# Reading a Nanobody Interface, One Mutation at a Time

This site poses a mixed chemical problem. Greasy and aromatic side chains sit close to charged ones, and stretches of exposed backbone offer hydrogen bonds to any partner that can reach them. A binder has to cover the greasy parts without stranding charges, and satisfy the polar parts without losing contact area. The target is a bacterial FERM domain-containing protein, and the binder is a nanobody. Every structure and every verdict on binding here is a computer prediction; nothing has been measured at the bench.

Target sequence: MLDIERQAMQMLLAGDHPALETLRQQFEQCHVLARDITDVGFFATFEVRRDAPRIHSRQRLVIGDVCADVERLADGCGFLLFVDDGLLQMLECHLWGGDSLPPNARYTRFYYVHRRPPPRVTKTQKRDVEALYSLLEM

Starting binder sequence: QVQLQESGGGLVQAGGSLRLSCAASGNIVRIKIMGWYRQAPGKEREFVAGISQTDEPVADSVKGRFTISRDNAKNTVYLQMNSLKPEDTAVYYCAAIVTGGRRRYWGQGTQVTVSS

Co-folded model of the target and the binder:
């Protein structure tokens, strides 16, 4: 598990909700099955234990309210956490700016974004838990 | 595999509005992230606005004035530019990241000129 993956997942899975508690249990016991680093970001595919508890929702769930600054890049990145069939599937990082991801990129500041109501709120350490919990209960 | 074509640029007076379009063709089901970028003469290309499954960031320099949106039926992304300033004069580029793609695919650009 890379430090960037651990840091992003810690923020993505933060909160006091039964679904998040279940996903944290999955994460503690999971392995990174595959990793792909590209000019525009990276992917980390998870392998969750077969006996791990699943969240109740079996539909595809995407948690995407975590961003980070990237050293030497102006516009940073966003993260997407995919949950499928109640299990952690994949973490994706994507750059917003037009520059390529530098070798050995350093991610220097993690923060939440709030999408609603406009305008978009950025660089906050306070998660919009109402929006998140509504997503988790769908 | 993916082709992007910008349109809607032109000459406009300061305070005016323009709507840029980016029409995607080819293997469009793989497009996961799109964005608008601009480059003024003698300056580096800068991010303007992006759109993903969950987020629509806008650069601070255009916040409150520019809005990105998507029409999935037409495979088209729009940049609504209001309250235009001479500083917004640039070539505007659309770009996309596709599933499994390792780089951005770029359009050819469209010129926006804002006169004072």
């Amino acid at each position: 598990m890379l430090d960037i993956e651990r840091q992003a997942m810690q923020m993505l899975l933060a909160g006091d909700h039964p679904a998040l508690e279940t996903l944290r249990q999955q994460f503690e016991q999971c392995h990174v099955l595959a990793r792909d680093i590209t000019d525009v970001g990276f992917f980390a595919t998870f392998e969750v234990r077969r006996d791990a508890p699943r969240i109740h929702s079996r539909q595809r769930l995407v948690i995407g309210d975590v961003c980070a600054d990237v050293e030497r890049l102006a516009d940073g990145c966003g993260f997407l956490l995919f949950v499928d069939d109640g299990l952690l599937q994949m973490l994706e990082c994507h750059l917003w700016g037009g520059d390529s991801l530098p070798p050995n990129a350093r991610y220097t500041r993690f923060y939440y974004v709030h999408r609603r109501p406009p305008p978009r709120v950025t660089k906050t350490q306070k998660r919009d838990v109402e929006a998140l919990y509504s997503l988790l209960e769908m | 595999q993916v082709q992007l074509q910008e349109s809607g640029g032109g000459l406009v007076q300061a305070g005016g509005s323009l709507r840029l379009s980016c029409a995607a063709s080819g293997n469009i089901v793989r497009i996961k992230i799109m964005g608008w970028y601009r480059q003024a003469p003698g300056k580096e290309r800068e991010f303007v606005a992006g759109i993903s499954q969950t987020d629509e960031p806008v650069a601070d320099s255009v916040k409150g004035r520019f809005t990105i949106s998507r029409d999935n039926a037409k495979n088209t992304v729009y940049l609504q530019m209001n309250s235009l300033k001479p500083e917004d004069t640039a070539v505007y580029y659309c770009a996309a990241i596709v599933t499994g793609g390792r780089r951005r695919y770029w359009g050819q650009g469209t010129q926006v000129t804002v006169s004072s």

Residues are numbered sequentially along each chain, so the nanobody numbers do not follow an antibody scheme. In the starting model, the binder's CDR1 places Lys32 by the target's Glu92 and Ile33 against His94 and Trp96. CDR2 lies near the target's Val62, Gly64, Trp96 and Arg120. CDR3 runs along the target's Asp36 to Val40 stretch and reaches Leu95 and Gly97. Framework residues Tyr37, Phe47 and Trp106 cover the target's Trp96 to Gly98 turn. Each candidate below is compared with the incumbent, the best design so far.

## CDR3 along the target's Asp36 to Val40 stretch

Q: If we swap in Asp55→Gly/Gly101→Phe/Arg102→Leu/Arg104→Lys, does the binder hold the target any differently? In the incumbent, Asp55 forms a salt bridge with the target's Arg120, and Gly101 lightly meets Thr38 and Val40. Arg102 pairs with Asp36, hydrogen-bonds through its side chain to the backbone of Ile37, touches Thr38 and shares a backbone hydrogen bond with Asp39. Arg104 lies on Val40 and hydrogen-bonds to the backbone of Leu95 and Gly97.

A: Yes, it is predicted to lose hold by a wide margin, and the incumbent stays. The model finds no trustworthy placement, so there are no new contacts to read. Two salt bridges lose their charged partners, which may matter, but four mutations at once hide which one does the damage.

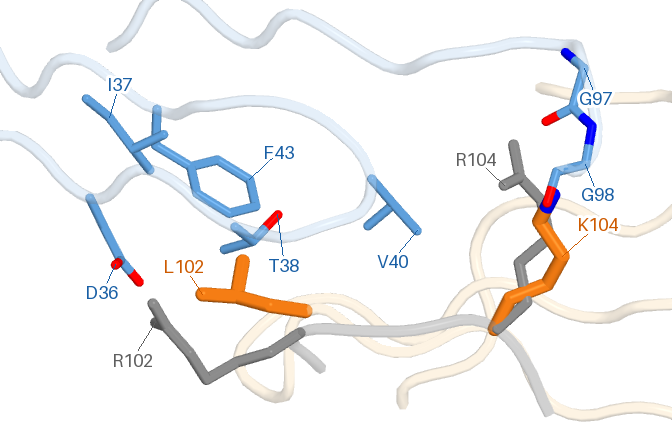
Close-up of Arg102→Leu/Arg104→Lys laid onto the earlier pose, near the target's Asp36, Ile37, Thr38, Val40, Phe43, Gly97 and Gly98; the old side chains are gray, the new ones orange and the target's residues blue. Throughout, dashed lines are the polar contacts of just the one model drawn; the description keeps to bonds found in a majority of the models.

Q: What is the verdict on Arg102→Trp alone: a help, a hindrance or neither? The arginine has the same contacts with Asp36, Ile37, Thr38 and Asp39 as before.

A: A large hindrance, by prediction, so the incumbent is unchanged. Again the modelled complex does not settle. Tryptophan is bulky and uncharged, so it probably cannot replace arginine's pairing with the target's Asp36.

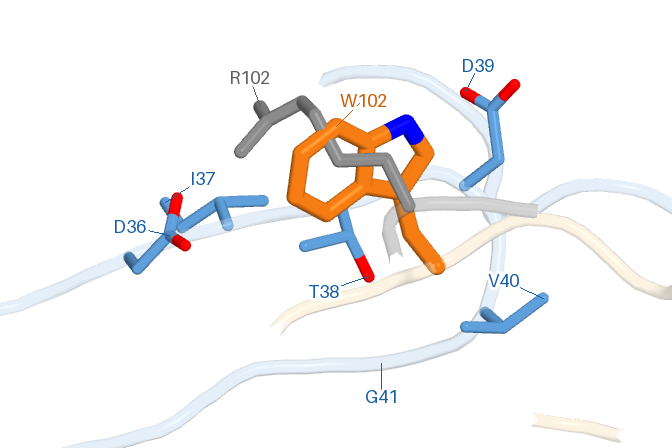
Close-up of Arg102→Trp laid onto the earlier pose, near the target's Asp36, Ile37, Thr38, Asp39, Val40 and Gly41.

Q: Is Gly100→Asn a neutral change as far as binding goes? This CDR3 glycine makes no lasting contact with the target.

A: No, it is predicted to be beneficial, and this candidate becomes the incumbent. Asn100 only grazes the target's Phe43. That is too little contact to explain the gain.

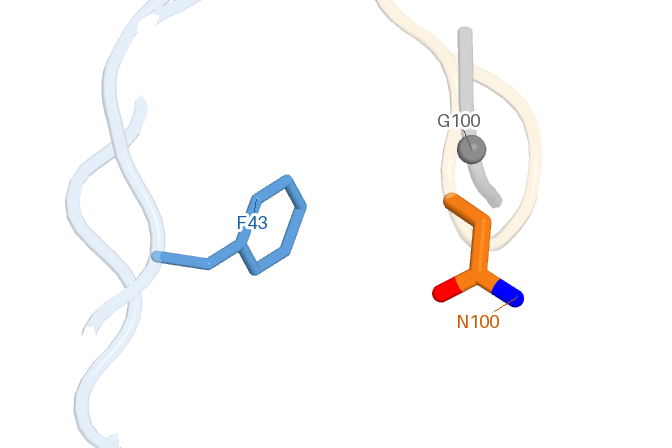
Close-up of Gly100→Asn near the target's Phe43.

Q: Does Arg102→Asp change how the binder holds on? Arg102 still has its salt bridge to Asp36, its side-chain hydrogen bond to the backbone of Ile37, its contact with Thr38 and its backbone pairing with Asp39.

A: Yes, the computed hold is worse, though not drastically, and the incumbent stays. Asp102 keeps Thr38 and the backbone pairing with Asp39 but loses Asp36 and Ile37, while the binder's Ser52 drops its contact with Trp96. The likely reason is charge: an acid now sits where a base had faced the target's Asp36.

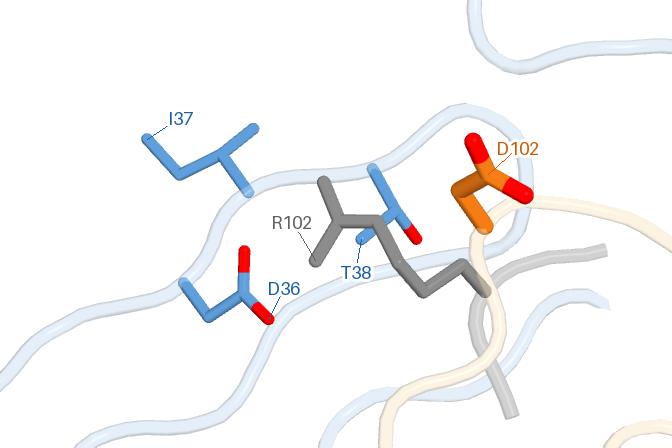
Close-up of Arg102→Asp near the target's Asp36, Ile37 and Thr38.

## CDR2 beside the target's Trp96

Q: Could Ser52→Asp be a help, a hindrance or neither? Ser52 is a small CDR2 residue resting against the target's Trp96.

A: A large hindrance in the predictions; the incumbent holds its place. Asp52 stays on Trp96 and adds a contact and a hydrogen bond with His94. Nearby, though, the binder's Ile33 loses Trp96 and Thr54 loses Leu80. A charge placed against a largely greasy surface may cost more than the new hydrogen bond returns.

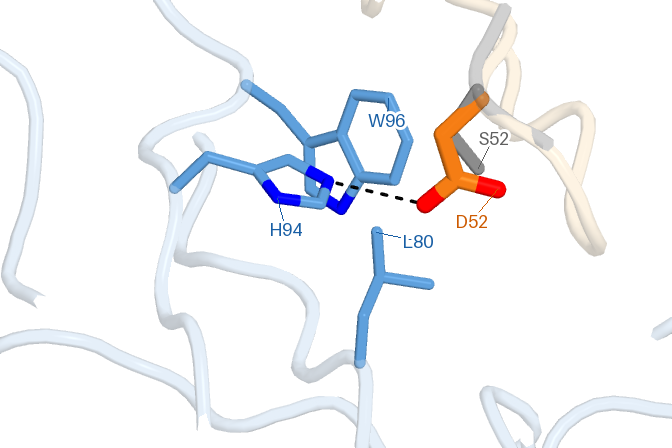
Close-up of Ser52→Asp near the target's Leu80, His94 and Trp96.

Q: Is Gly50→Met/Thr54→Tyr/Asp55→Tyr/Asn100→Trp neutral for binding? Gly50 just reaches Trp96. Thr54 touches Gly64 and Leu80, with a side-chain hydrogen bond to the backbone of Gly64 and a backbone one to Arg115. Asp55 pairs with Arg120, and Asn100 skims Phe43.

A: No, it is predicted to be strongly detrimental, and the incumbent remains. The new side chains do find partners: Met50 meets Trp96, Tyr54 meets Gly64 and Leu80 and hydrogen-bonds to the backbone of Val62, Tyr55 reaches Cys67, Trp96 and Val113, and Trp100 reaches Met90. Meanwhile, the framework's Tyr37 and Trp106 lose contacts at Gly97 and Gly98. Perhaps so much added bulk pushes the framework away, but no single mutation can be blamed.

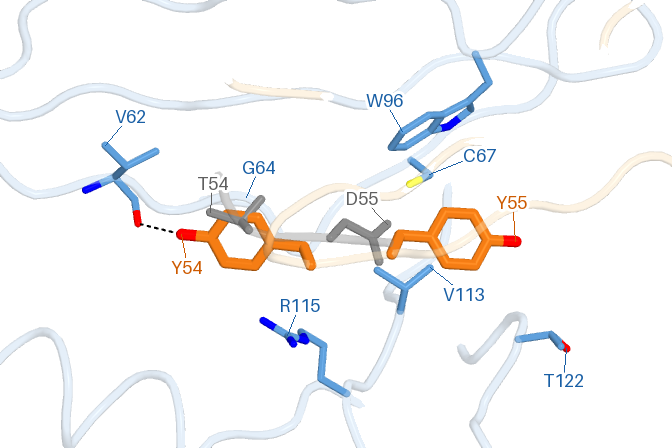
Close-up of Thr54→Tyr/Asp55→Tyr near the target's Val62, Gly64, Cys67, Trp96, Val113, Arg115 and Thr122.

## Charge and grease across the three loops

Q: If Arg102→Lys goes in, does the binder's grip change? The arginine pairs with the target's Asp36, hydrogen-bonds to the backbone of Ile37, touches Thr38 and pairs backbone to backbone with Asp39.

A: Not really; predicted binding is about the same, so the incumbent stays. Lys102 keeps everything except the hydrogen bond to Ile37, while Ile33 loses its contact with Trp96. Keeping the positive charge near Asp36 is the probable reason so little changes.

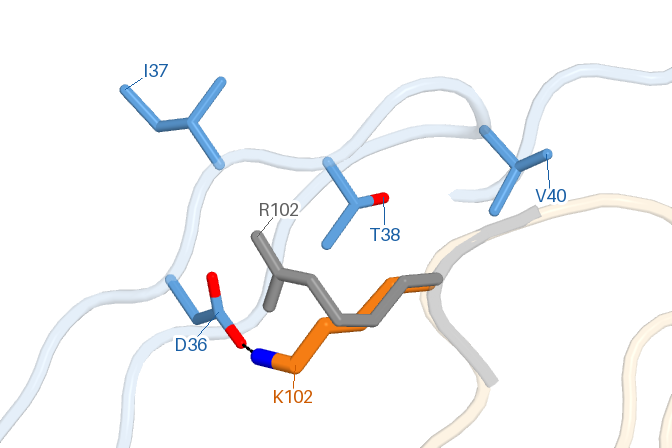
Close-up of Arg102→Lys near the target's Asp36, Ile37, Thr38 and Val40.

Q: What about Ile33→Ala/Thr54→Val/Thr99→Ile/Arg103→Gly: help, hindrance or neither? Ile33 covers the target's His94 and Trp96. Thr54 has its contacts with Gly64 and Leu80 and its hydrogen bonds to Gly64 and Arg115. Thr99 has no lasting contact, and Arg103 only brushes Val40.

A: A large hindrance, as modelled, and the incumbent is kept. No reliable pose emerges. Alanine is much smaller than isoleucine, so lost cover over Trp96 is one possible cause, but the four mutations cannot be separated.

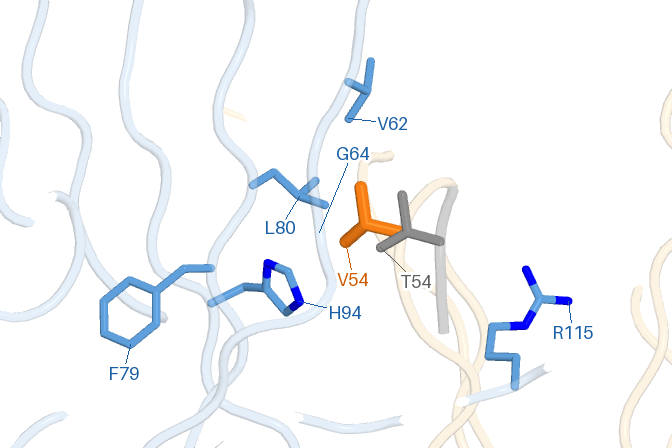
Close-up of Thr54→Val laid onto the earlier pose, near the target's Val62, Gly64, Phe79, Leu80, His94 and Arg115.

Q: Is Lys32→Ile/Thr54→Val/Asp55→Ile/Arg102→Asp a neutral set? Lys32 pairs with the target's Glu92, Asp55 with Arg120 and Arg102 with Asp36. Arg102 also has its Ile37, Thr38 and Asp39 contacts, and Thr54 its links to Gly64, Leu80 and Arg115.

A: No, it is predicted to be beneficial, and this candidate becomes the incumbent. Ile32 now lies against Leu80 and Glu92, Val54 against Gly64 and Asp65 with its backbone hydrogen bond to Arg115 intact, and Ile55 against Trp96 and Val113. Asp102 keeps only Thr38. Elsewhere, Gln53 gains Val62 and a backbone hydrogen bond to Arg115, and Glu56 gains Arg115, while Ser52 loses Trp96. Greasy contact seems to repay the lost salt bridges, though the set does not show which mutation matters. Arg102→Asp alone was predicted to hurt, so its place here may depend on its companions.

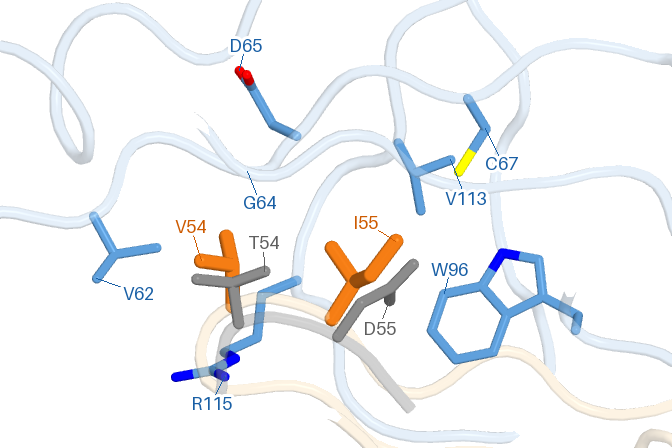
Close-up of Thr54→Val/Asp55→Ile near the target's Val62, Gly64, Asp65, Cys67, Trp96, Val113 and Arg115.

Q: Does Arg103→Lys alter the hold? Arg103 just grazes the target's Val40.

A: Not noticeably; the prediction is about level, and the incumbent stays. Lys103 grazes Val40 in the same way, and the backbone of Gly101 gains a hydrogen bond to Thr38. Swapping one positive side chain for another at a lightly used position plausibly changes little.

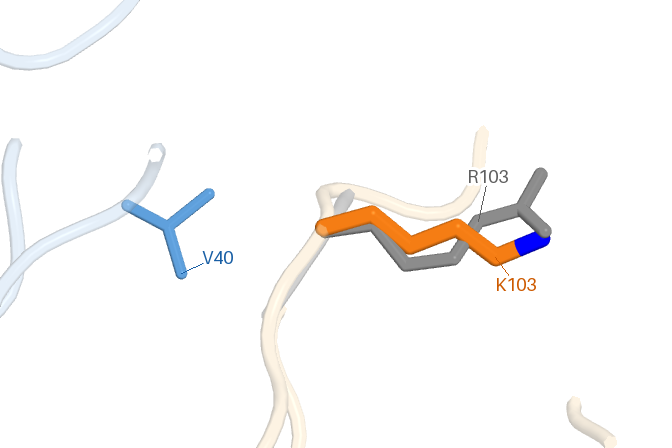
Close-up of Arg103→Lys near the target's Val40.

## CDR2 and its neighbors in the other loops

Q: Is Ile55→Phe a help, a hindrance or neither? Ile55 lies against the target's Trp96 and Val113.

A: A large hindrance, the model suggests, so the incumbent stands. Phe55 keeps both partners and adds Cys67 and Val121, yet Thr99 loses a hydrogen bond to Glu92. More contact does not mean a better prediction; the larger ring may fit at the expense of its surroundings.

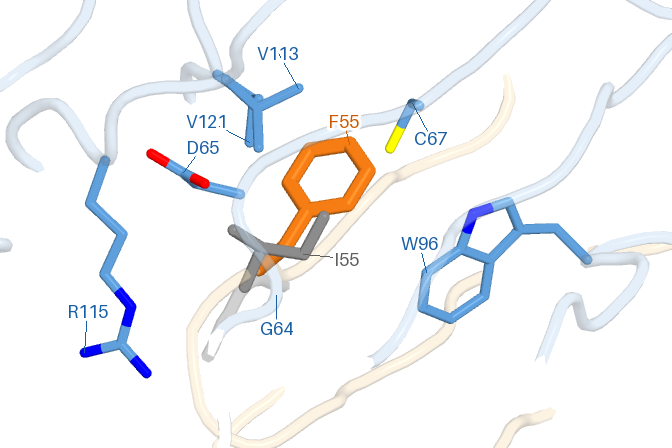
Close-up of Ile55→Phe near the target's Gly64, Asp65, Cys67, Trp96, Val113, Arg115 and Val121.

Q: Is Val54→Pro/Pro57→Ile/Asp102→Glu/Arg104→Pro neutral? Val54 meets Gly64 and Asp65 and has a backbone hydrogen bond to Arg115. Pro57 touches Trp96, and Asp102 touches Thr38. Arg104 contacts Gly98 and hydrogen-bonds to the backbone of Leu95 and Gly97.

A: No, it is predicted to be highly detrimental, and the incumbent is retained. The model offers no dependable pose. Proline cannot supply the side-chain hydrogen bonds of Arg104, a plausible part of the loss, but the mutations arrive together.

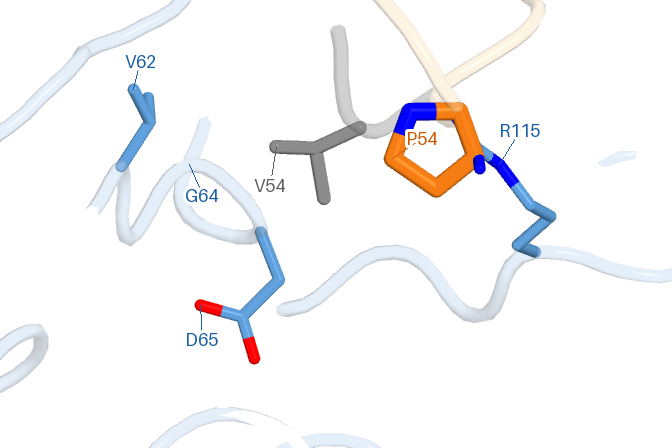
Close-up of Val54→Pro laid onto the earlier pose, near the target's Val62, Gly64, Asp65 and Arg115.

Q: Would Ile33→Leu/Val54→Pro/Asn100→Ser/Arg103→Gln hold on differently? Ile33 covers His94 and Trp96, and Val54 has the contacts just described. Asn100 now touches Phe43 and has a backbone hydrogen bond to Glu92, while Arg103 skims Val40.

A: Yes, it is expected to hold far less well, and the incumbent stays. The complex cannot be placed with confidence. Proline's stiff backbone at position 54 is one suspect, but nothing here isolates it.

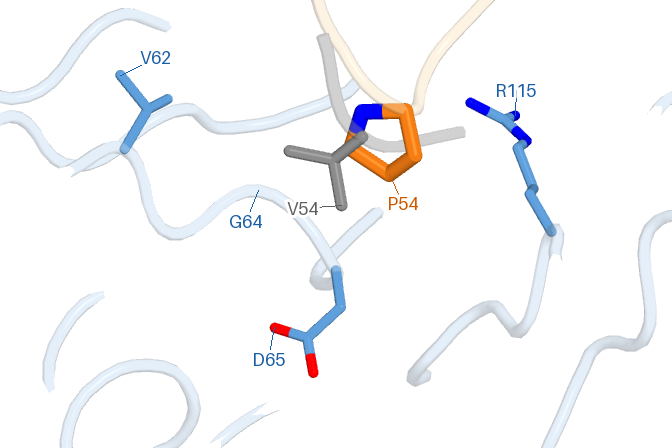
Close-up of Val54→Pro near the target's Val62, Gly64, Asp65 and Arg115.

## Ile33 and Arg104 near the target's His94 to Gly98

Q: How does Ile33→Asn rate: help, hindrance or neither? The isoleucine rests on the target's His94 and Trp96.

A: A large hindrance, by computation; the incumbent is unchanged. No firm pose results. Asparagine is polar where isoleucine is greasy, so it probably makes a poor cover for Trp96.

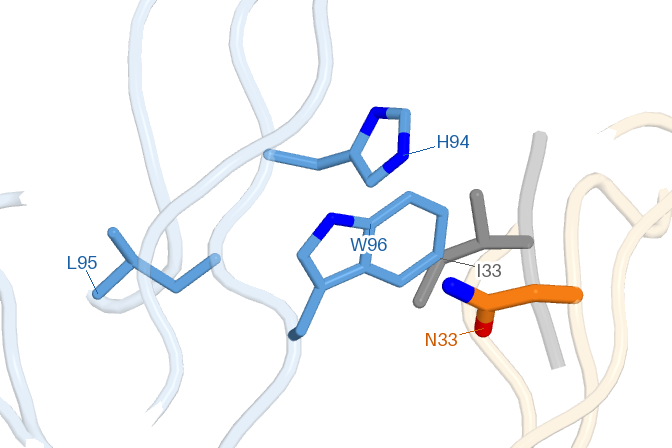
Close-up of Ile33→Asn near the target's His94, Leu95 and Trp96.

Q: Is Arg104→Ser neutral? Arg104 touches Gly98, and its side chain hydrogen-bonds to the backbone of Leu95 and Gly97.

A: No, it is predicted to be severely detrimental, and the incumbent stays. Once more the pose is unreliable. Serine is much shorter, so it likely cannot reach what the arginine reaches.

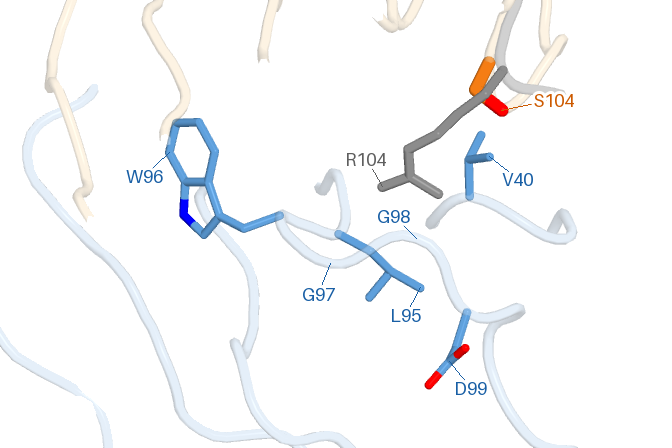
Close-up of Arg104→Ser laid onto the earlier pose, near the target's Val40, Leu95, Trp96, Gly97, Gly98 and Asp99.

Q: Does Ser52→Asp/Thr99→Ile/Asp102→Arg/Arg104→Pro change the hold? Ser52 lightly meets Leu80, Trp96 and Arg115, and Thr99 hydrogen-bonds to Glu92. Asp102 touches Thr38, and Arg104 has its contacts at Leu95, Gly97 and Gly98.

A: Yes, predicted binding is far weaker, and the incumbent remains. The binder shifts on the target. Asp52 touches Trp96, Ile99 meets Met90, Pro104 meets Val40, and Arg102 regains Asp36 and the backbone pairing with Asp39. Ile32 gains Phe82, but Tyr37 loses Gly97, and Gln53 and Val54 lose their backbone hydrogen bonds to Arg115. The restored salt bridge evidently does not make up for the rest, whichever mutation is to blame.

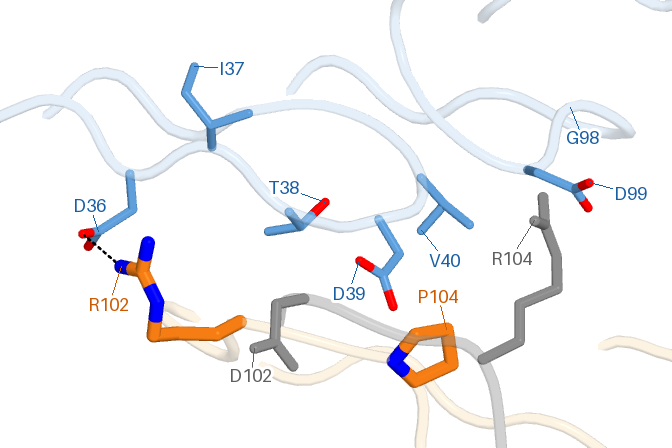
Close-up of Arg104→Pro/Asp102→Arg near the target's Asp36, Ile37, Thr38, Asp39, Val40, Gly98 and Asp99.

## The CDR3 tip and the middle of CDR2

Q: Is Asn100→Arg a help, a hindrance or neither? Asn100 touches the target's Phe43 and has a backbone hydrogen bond to Glu92.

A: A help, according to the model, and this candidate becomes the incumbent. Arg100 keeps both interactions and adds Met90, while the backbone of Gly101 gains a hydrogen bond to Thr38. The longer side chain probably helps by covering more of the target.

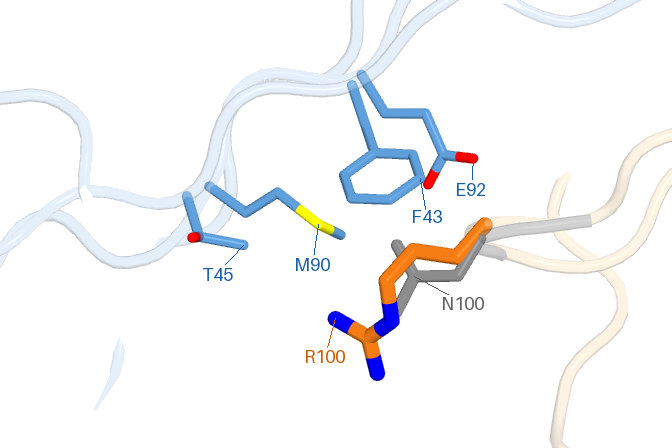
Close-up of Asn100→Arg near the target's Phe43, Thr45, Met90 and Glu92.

Q: With Arg100 in place, is Ile55→Phe neutral? Ile55 still lies against the target's Trp96 and Val113.

A: No, it is predicted to be detrimental, though less severely than before Arg100, and the incumbent stays. Phe55 again adds Cys67 and Val121. Ile32 gains His94, and Arg104 gains Val40 and Gly98, but Gly101 loses its hydrogen bond to Thr38. The contacts do not clearly explain the result; the ring's extra size remains a possible cause.

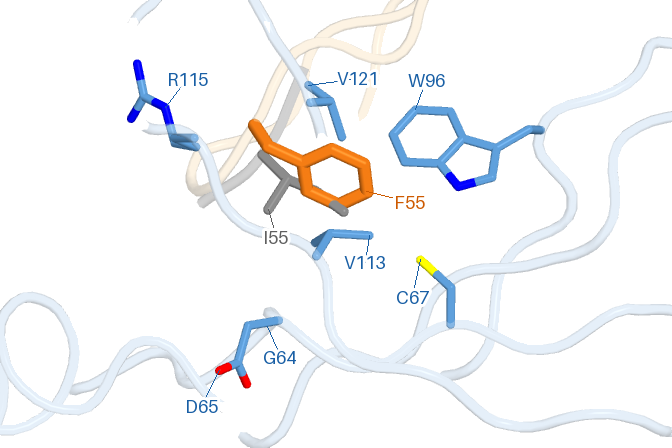
Close-up of Ile55→Phe near the target's Gly64, Asp65, Cys67, Trp96, Val113, Arg115 and Val121.

## What this target wants from a binder

The best design overall is the candidate that introduced Arg100. Relative to the start it carries Lys32→Ile/Thr54→Val/Asp55→Ile/Gly100→Arg/Arg102→Asp, and it is predicted to bind far better.

Best binder sequence: QVQLQESGGGLVQAGGSLRLSCAASGNIVRIIIMGWYRQAPGKEREFVAGISQVIEPVADSVKGRFTISRDNAKNTVYLQMNSLKPEDTAVYYCAAIVTRGDRRYWGQGTQVTVSS

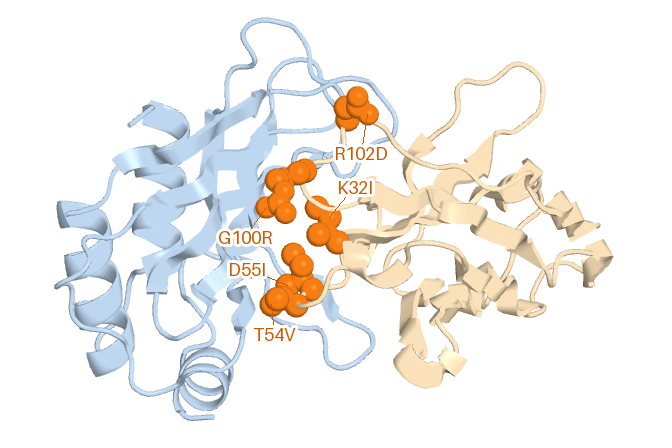
The whole complex, with the target in pale blue, the binder in pale orange and the side chains that differ from the start as orange spheres.

The predictions favor a greasy CDR1 and CDR2 face. Ile33 belongs over the target's His94 and Trp96: asparagine fails there alone, and alanine and leucine appear only in failing sets. Ile32, Val54 and Ile55 arrive together in a successful set, so their separate worth is unknown. At position 55, isoleucine is favored over phenylalanine in both settings. Position 52 is better left as a small serine than given an acid.

In CDR3, the predictions favor a long, hydrogen-bonding arginine at 104, facing the backbone of the target's Leu95 and Gly97; serine fails alone, and lysine and proline only in sets. Position 100 rewards a side chain that reaches Phe43 and Met90, with arginine favored over asparagine. Position 102 depends on context: in the early design a positive charge suits the target's Asp36 and tryptophan does not, yet aspartate sits in the best design without proof that it helps. Position 103 tolerates lysine in place of arginine.

What to avoid, on these predictions, is bulk added for its own sake, a charge set against Trp96, and the loss of Arg104's reach. Counting contacts is not enough, since Phe55 touches more of the target than Ile55 and still ranks lower.